# Designing a minibinder for a bacterial flavodoxin-like domain

This site asks a binder to handle two kinds of chemistry at once: aromatic and aliphatic side chains that need nonpolar cover, and neighbouring loops whose backbone and small polar groups need hydrogen-bond partners. The target is a bacterial flavodoxin-like domain-containing protein, and the binder is an 89-residue miniprotein.

Target sequence: MDRKTFMISLCSAMALGCLRAQSAPSAPAKKALIVYFSWSGNTRGIAKKIKSITGADIAELELEKPYSRNYNTCLDEALSDQKKRARPKLKNSFENLGDYGSILLGYPNWWASIPMPIATFLESYDFKGKAIIPFCSHGGGRLGQSVSAIAKLCPGSPIKTPLSVHYSGGRSLAKDLDEWLTKNGLK

Starting binder: RRRRRRMRRRMRRLRRLLRRLRRHAGDDDDDDRRRRRLRDDDDDGDFDQEETIDEISDLFQQLRGFPDNRDEIRRFRSQFLSLTFTRYS

Backbone model:
Amino acid sequence: MDRKTFMISLCSAMALGCLRAQSAPSAPAKKALIVYFSWSGNTRGIAKKIKSITGADIAELELEKPYSRNYNTCLDEALSDQKKRARPKLKNSFENLGDYGSILLGYPNWWASIPMPIATFLESYDFKGKAIIPFCSHGGGRLGQSVSAIAKLCPGSPIKTPLSVHYSGGRSLAKDLDEWLTKNGLK
Amino acid sequence: RRRRRRMRRRMRRLRRLLRRLRRHAGDDDDDDRRRRRLRDDDDDGDFDQEETIDEISDLFQQLRGFPDNRDEIRRFRSQFLSLTFTRYS
């Protein structure tokens, strides 16, 4: 009883301390960060275009063990990772996510959801109170259930209007990005 | 003979599942063509995307090497992969 009562009080104090962490809601708008995973470069191209429009900081997720460069091998590896709920290790370390109020999160549609490197990133840090703004490249599967997957991994993060981009987005990409970024308050 | 009946059942199941997967891909961009063309009256409610992908994958394995439908199976596999794992990643 005494240790359980102490643990409950300590958890409440720790929760209060977390709420007092210096992320006051009335502070000036924080910066946006573009974080993306790309296998063949298509998602990377879209992410770079977003950076050129917004000036946001940008980072590519890099795996300690990359997926195969062979398409058929890569798709099998990705499916195996998804079925196992694998969390492939990243080389990246993000030490100052507190500087960012919005994460522009980019990925290809892999097996109708997010690639598992994105899941590793979302589980590795606390995104509570940060807006997550998805952009997803695809060959016809659109967003699949990727936004639902992000929401499950980021409770307490607002998930803003996502964008699906068919392949590289074609000649309308700049216009589509401009409209999407304006809708999400990033322009 | 029994083998051919099993094959036909599997092909019908594969077509149904691919229609379901395509239907549920599609509300996030204004893809009016797909919605207008692919209204499917065989809706069951809850759609489990991971289970559907698993079942489609199993069906492709079960259909390997059946020569009468090889071209159709190849076309369905291409449709499946464009929906789920594009080379342009």
């Amino acid at each position: 009883m005494d240790r359980k009562t102490f643990m409950i009080s300590l958890c409440s104090a720790m929760a209060l301390g977390c709420l007092r962490a210096q992320s006051a809601p009335s502070a000036p708008a924080k910066k946006a960060l573009i974080v993306y995973f790309s296998w063949s470069g298509n998602t990377r191209g879209i992410a770079k275009k977003i950076k050129s429009i917004t000036g946001a900081d940008i980072a590519e997720l890099e795996l300690e063990k990359p997926y195969s460069r062979n398409y058929n091998t890569c798709l099998d590896e990705a499916l195996s990772d998804q079925k196992k709920r694998a969390r492939p290790k990243l080389k990246n370390s993000f030490e100052n996510l507190g500087d960012y109020g919005s994460i522009l999160l980019g990925y290809p549609n892999w097996w109708a959801s997010i690639p598992m490197p994105i899941a590793t990133f979302l589980e590795s840090y606390d995104f509570k109170g940060k807006a997550i703004i998805p952009f997803c490249s695809h060959g016809g599967g659109r967003l699949g259930q990727s936004v639902s997957a992000i929401a499950k991994l980021c409770p307490g993060s607002p998930i803003k209007t996502p964008l699906s981009v068919h392949y590289s987005g074609g000649r309308s990409l700049a216009k589509d990005l401009d409209e999407w970024l304006t809708k999400n308050g990033l322009k | 003979r029994r083998r051919r009946r099993r094959m036909r059942r599997r092909m019908r199941r594969l077509r149904r599942l691919l229609r379901r997967l395509r239907r549920h891909a599609g509300d996030d961009d204004d893809d009016d063509r797909r919605r207008r063309r692919l209204r499917d009256d065989d809706d069951d409610g809850d759609f489990d995307q991971e289970e559907t992908i698993d079942e489609i994958s199993d069906l492709f394995q079960q259909l390997r090497g059946f020569p009468d439908n090889r071209d159709e199976i190849r076309r369905f596999r291409s449709q499946f992969l464009s929906l789920t794992f594009t080379r342009y990643s």

All structures here are predicted, and every verdict on binding is computed from them rather than measured. Each trial is made on, and compared with, the reference, meaning the best design so far.

## 1. Phe80Gln + Leu83Arg

The variant ranks far worse than the starting design. In the reference, the binder's fourth helix rests Phe80 against the target's Trp111 and Leu83 against its Gly140. With polar side chains at both positions, the model cannot place the binder reliably. Lost nonpolar cover is a plausible cause, though either change could be responsible.

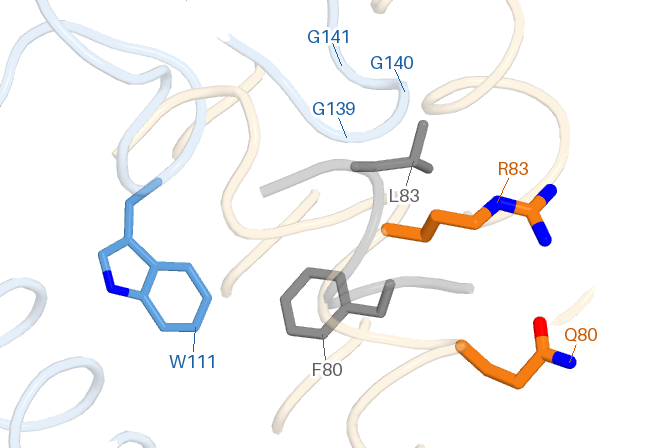
Leu83Arg and Phe80Gln laid onto the earlier pose near target Trp111 and Gly139 to Gly141, with old side chains gray, new ones orange and target residues blue. These views use one predicted model apiece and draw its polar contacts as dashes; some don't hold up in repeat predictions, and the text doesn't count them.

## 2. Leu81Ile + Ser89Thr

These changes are expected to hurt badly. Binder Leu81 lies against target Tyr71, Leu75 and Trp111. The binder's terminal Ser89 nestles against target Trp39, Pro108 and Trp110, its backbone hydrogen-bonding to Ser38, Trp39, Ser40 and Thr43. Both replacements look conservative, but each branches close to the backbone. No dependable pose emerges, suggesting that at least one site is sensitive to shape.

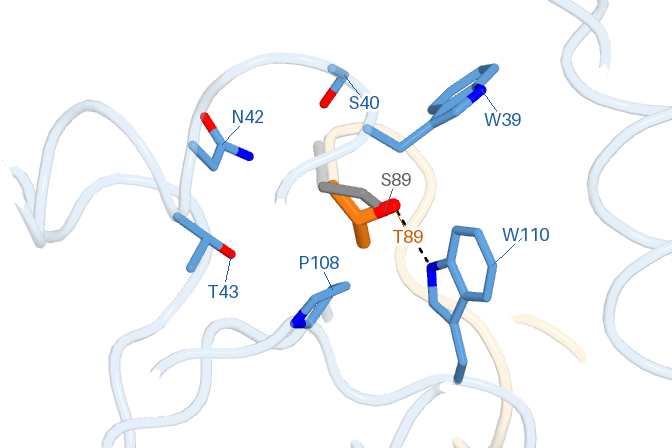
Ser89Thr beside target Trp39, Ser40, Asn42, Thr43, Pro108 and Trp110.

## 3. Leu81Gly + Ser89His

This pair ranks far below the reference, and its placement is uncertain. Glycine removes the side chain covering the target's hydrophobic patch and may loosen the binder's helix. Histidine asks for much more room than serine in the loop pocket. Either could explain the result.

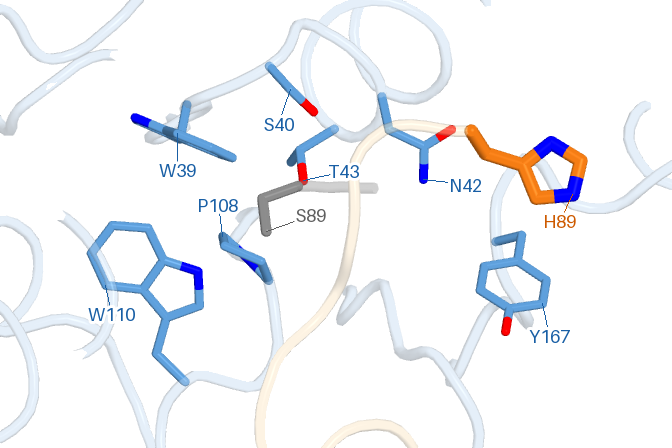
Ser89His laid onto the earlier pose among target Trp39, Ser40, Asn42, Thr43, Pro108, Trp110 and Tyr167.

## 4. Gln49Arg + Tyr88Leu

The modelled interaction gets much weaker. In the reference, Gln49 in the binder's third helix contacts target Ala112 and Gln145, while Tyr88 in its tail meets target Asn42 and Tyr167. The variant adds a long cationic side chain and removes an aromatic ring. Without a trustworthy pose, the contacts cannot show which matters.

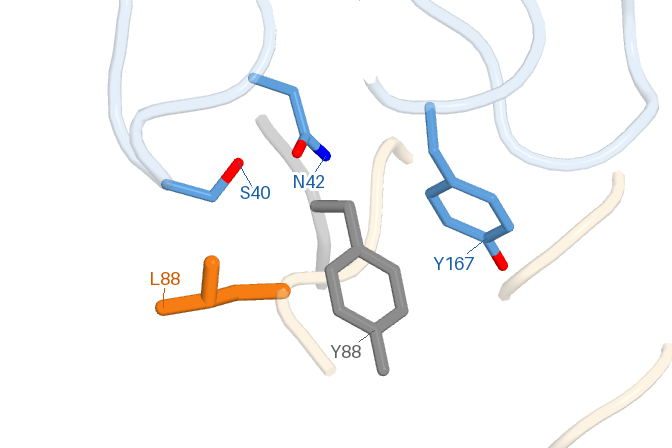
Tyr88Leu near target Ser40, Asn42 and Tyr167.

## 5. Gln49Pro + Asp54Trp

The design ranks better and becomes the reference. Binder Pro49 keeps the contact with target Gln145 but drops the one with Ala112. Further along the third helix, Asp54 gives up its salt bridge to target Lys83, and the new tryptophan lies against that lysine and hydrogen-bonds to target Gln82.

Lysine's long hydrocarbon stem suits an indole ring, which may be worth more than an exposed ion pair. Proline may also steady the local backbone, so the credit belongs to the pair.

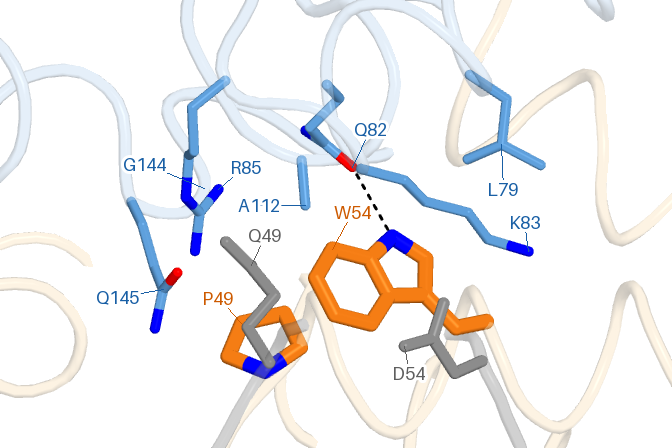
Gln49Pro and Asp54Trp with target Leu79, Gln82, Lys83, Arg85, Ala112 and Gln145.

## 6. Ala25Ser + Phe85Leu

Predicted binding is much weaker, with no credible pose. Binder Ala25 only grazes the target's Gly140 to Arg142 loop. Binder Phe85, by contrast, is surrounded by target Tyr71, Cys74, Leu75, Ala78, Trp110 and Trp111. Leucine is smaller and lacks a flat aromatic face, so poorer filling of this pocket is the likelier cause, although it is not tested alone.

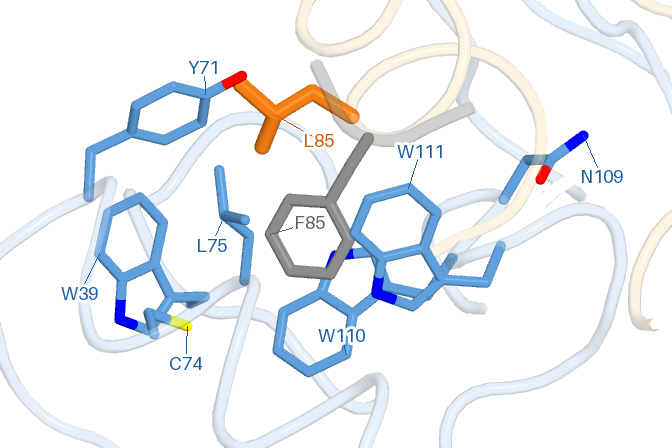
Phe85Leu laid onto the earlier pose among target Trp39, Tyr71, Cys74, Leu75, Trp110 and Trp111.

## 7. Arg77Lys + Phe80Tyr

The result ranks worse. Arg77 in the binder's fourth helix hydrogen-bonds to target Asn72, whereas lysine finds no lasting partner despite carrying the same charge. Binder Tyr80 still lies against target Trp111. The visible loss points to arginine's reach and bonding geometry, but the added hydroxyl could also carry a cost.

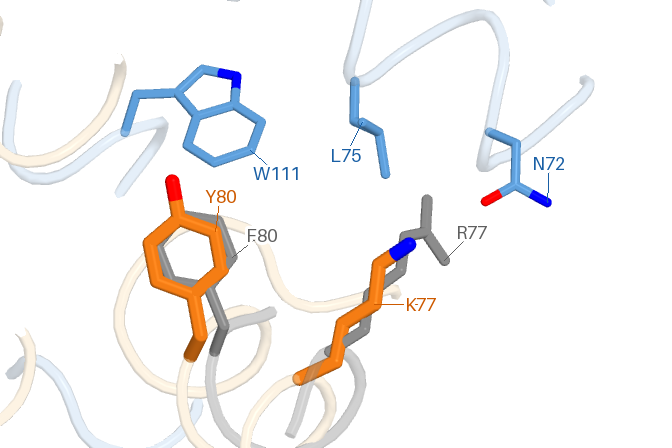
Phe80Tyr and Arg77Lys near target Asn72, Leu75 and Trp111.

## 8. Ser57Leu + Ser89Trp

Together these are expected to hurt severely. Binder Leu57 makes fuller contact with target Leu79 than serine does. Trp89, however, leaves serine's hydrogen-bonded pocket and only brushes target Asn42, Tyr167 and Ser168, presumably because it is too large.

Binder Thr84 and Thr86 gain hydrogen bonds, but the salt bridge from binder Glu50 to target Arg85 disappears, as do the bonds from binder Arg77 to target Asn72 and binder Phe85 to target Tyr71. The gains apparently cannot repay these losses and the vacated pocket.

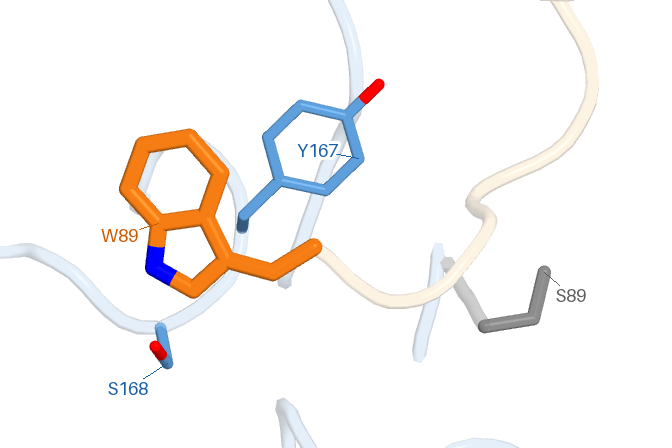
Ser89Trp near target Tyr167 and Ser168, with the old binder laid onto the new pose.

## 9. Ala25Phe + Thr86Glu

The modelled interaction gets stronger, and this design becomes the reference. Phe25 in the binder's first helix reaches target Ala112, Gly141 and Gly144, where the absence of large side chains leaves room for a ring. The backbones of binder Phe25 and Gly26 now bond to target Arg142.

Binder Thr86 rests against target His138 and Gly139 in the earlier design. Glutamate instead hydrogen-bonds to target Ser40, Asn42 and Ser137, contacts Pro108 and His138, and pairs its backbone with Asn109. These hydroxyl and amide groups are natural partners for a carboxylate.

The binder's tail rearranges, with Glu86 taking over part of the site that Ser89 held. Some contacts go, including binder Leu83 against target Gly140. Both changes look useful, but their contributions cannot be separated.

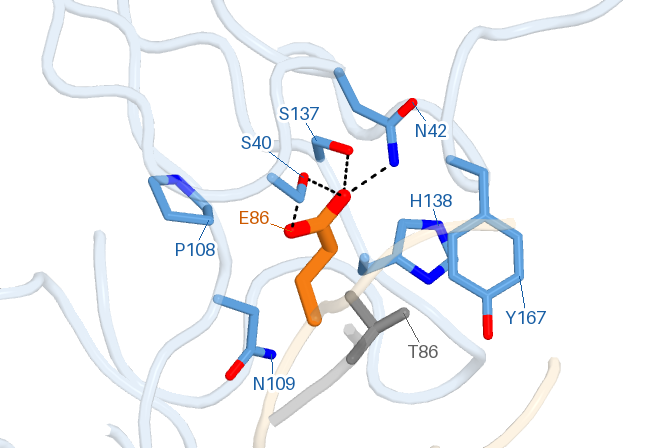
Thr86Glu among target Ser40, Asn42, Pro108, Asn109, Ser137, His138 and Tyr167.

## 10. Arg33Glu + Tyr88Pro

The ranking is essentially unchanged, so the reference stays. Position 33, in the binder's second helix, has no persistent target contact with either charge. Binder Tyr88 now touches target Ser40 and hydrogen-bonds to Arg69; proline loses that bond but rests against Trp39 and Ser40. Binder Phe85 also loses touch with target Cys74. The tyrosine appears dispensable in this arrangement of the tail.

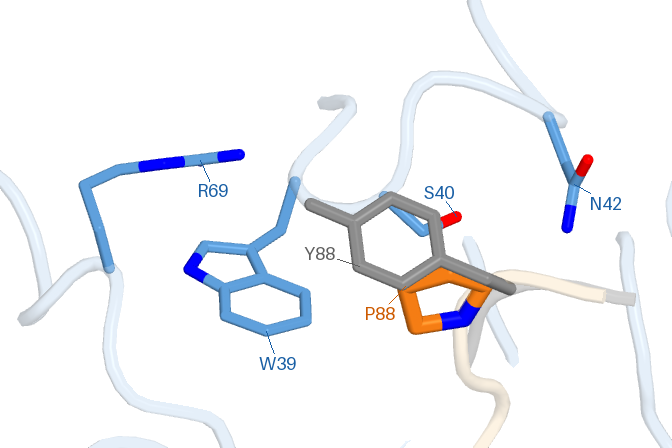
Tyr88Pro beside target Trp39, Ser40, Asn42 and Arg69.

## 11. Phe76Gln + Arg87Gly

This variant ranks about level with the reference and is not kept. Neither residue at binder position 76 engages the target steadily. Binder Arg87 contacts target Tyr71 and bonds through its backbone to Asn42, while glycine only skims the surface.

Elsewhere, binder Asp27 gains a salt bridge to target Arg142 and Glu86 adds contacts, while Phe25 and Phe85 lose some. These shifts may roughly cancel.

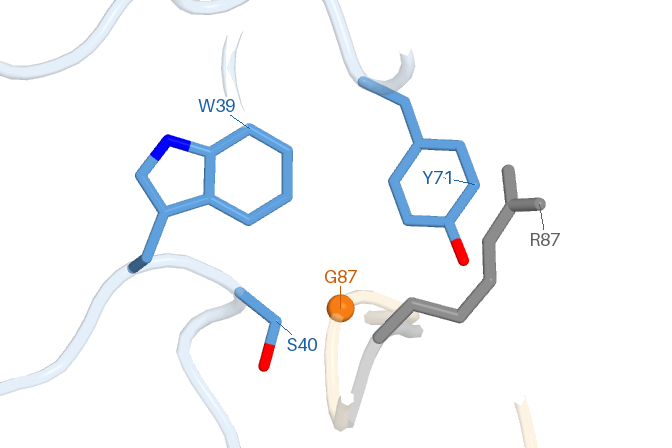
Arg87Gly near target Trp39, Ser40 and Tyr71.

## 12. Phe60Ile + Tyr88Pro

Predicted binding holds about steady, and the reference is retained. Position 60 in the binder's third helix makes no consistent target contact before or after. Binder Pro88 again trades the bond to target Arg69 for packing, here against Trp39, Ser40 and Tyr71. Binder Arg87 picks up target Tyr167, while binder Trp54 loses its bond to target Gln82, suggesting that this bond is not essential.

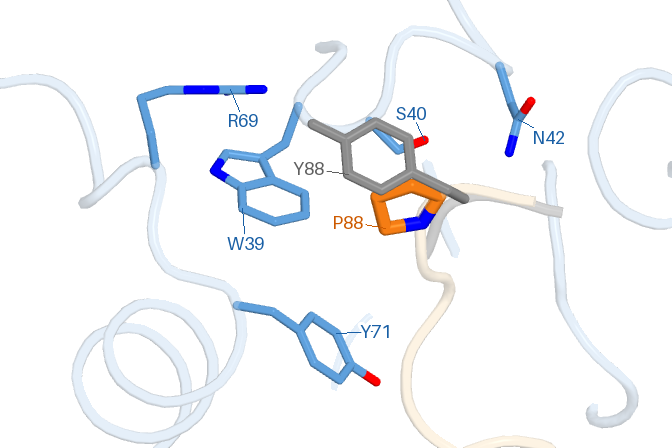
Tyr88Pro with target Trp39, Ser40, Asn42, Arg69 and Tyr71.

## 13. Phe25Ser + Glu86Met

The design ranks worse. Binder Ser25 retains only the contact with target Gly141, and the backbone bonds to Arg142 vanish. Binder Met86 packs against target Ser137, His138, Gly139 and Tyr167 but makes none of glutamate's hydrogen bonds. Some earlier contacts return, including binder Leu83 against target Gly140. The decline fits a need for bulk at 25, a carboxylate at 86, or both.

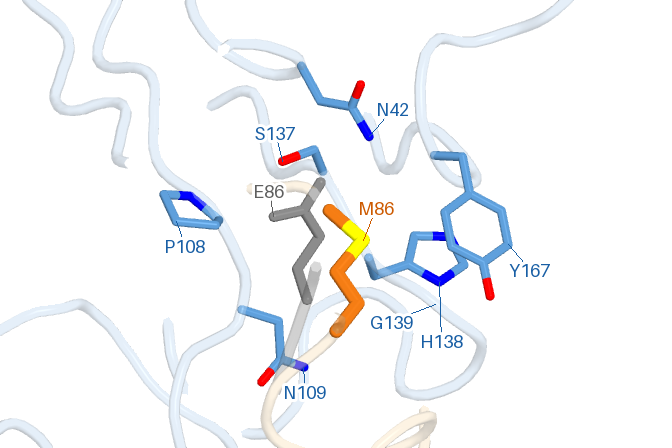
Glu86Met among target Asn42, Pro108, Asn109, Ser137, His138, Gly139 and Tyr167.

## 14. Asp27Glu + Leu81Lys

The modelled interaction weakens sharply. In a binder loop, Glu27 reaches further than aspartate, hydrogen-bonding to target His138 and Gly140 and contacting Arg142. Binder Lys81 keeps target Tyr71 and Leu75 but loses Trp111, and it bonds to target Asn72 while binder Arg77 lets go. Placing a charge on this hydrophobic patch probably costs more than the new polar contacts return.

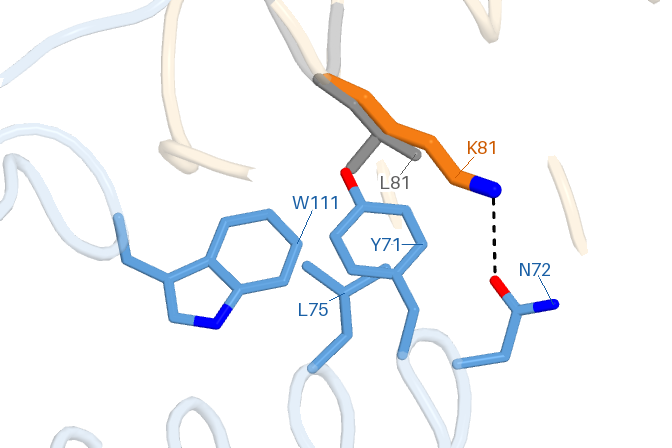
Leu81Lys beside target Tyr71, Asn72, Leu75 and Trp111.

## 15. Phe25Thr + Arg77Ser

The variant ranks far worse. Binder Thr25 makes only glancing contact with target Gly141, and the backbone bonds from positions 25 and 26 to target Arg142 are lost. Binder Ser77 no longer reaches target Asn72. Shortening both side chains releases separate parts of the interface, which may explain the size of the drop.

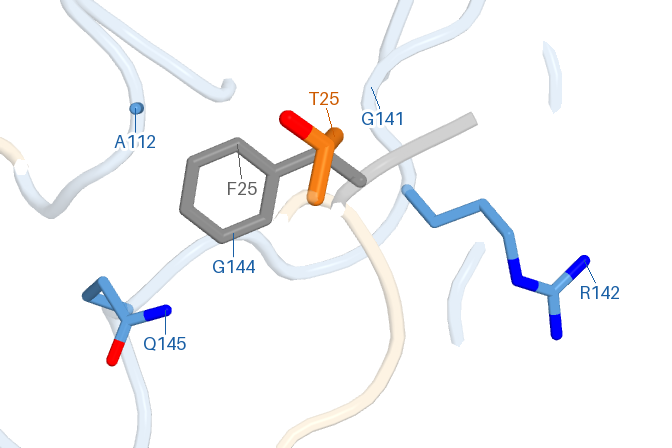
Phe25Thr near target Ala112, Gly141, Arg142, Gly144 and Gln145.

## The best design and what the target wants

The best design comes from trial 9 and carries Ala25Phe + Gln49Pro + Asp54Trp + Thr86Glu. It ranks far better than the start, and its interface is predicted with confidence.

Final binder: RRRRRRMRRRMRRLRRLLRRLRRHFGDDDDDDRRRRRLRDDDDDGDFDPEETIWEISDLFQQLRGFPDNRDEIRRFRSQFLSLTFERYS

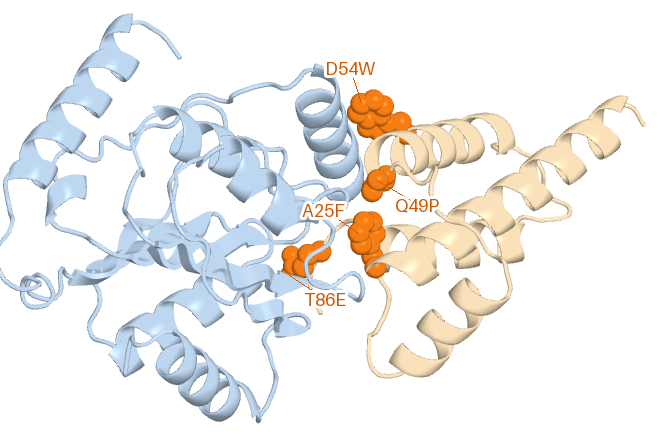
The final complex, with the target pale blue, the binder pale orange and the side chains that differ from the start as orange spheres.

The predictions favor a hydrophobic core of binder Ile53, Phe80, Leu81 and Phe85 around target Trp111, with Leu81 and Phe85 also covering Tyr71 and Leu75. Backbone bonds from binder Ser82 and Thr84 secure the adjoining target loops. Alongside this core, they favor a carboxylate at binder position 86 for target Ser40, Asn42 and Ser137, and a large ring at 25 against the glycine-rich loop.

At the rim, the preferred design has binder Pro49 against target Gln145, Glu50 paired with Arg85, Trp54 along Lys83, and Arg77 reaching Asn72. Binder positions 33, 60, 76, 87 and 88 tolerate the substitutions tried on it.

The predictions argue against replacing Leu81, shrinking Phe25 or Phe85, making position 80 more polar, shortening Arg77, or enlarging Ser89 while it occupies the loop pocket. Because every change is tested with a partner, these preferences for single positions remain inferences.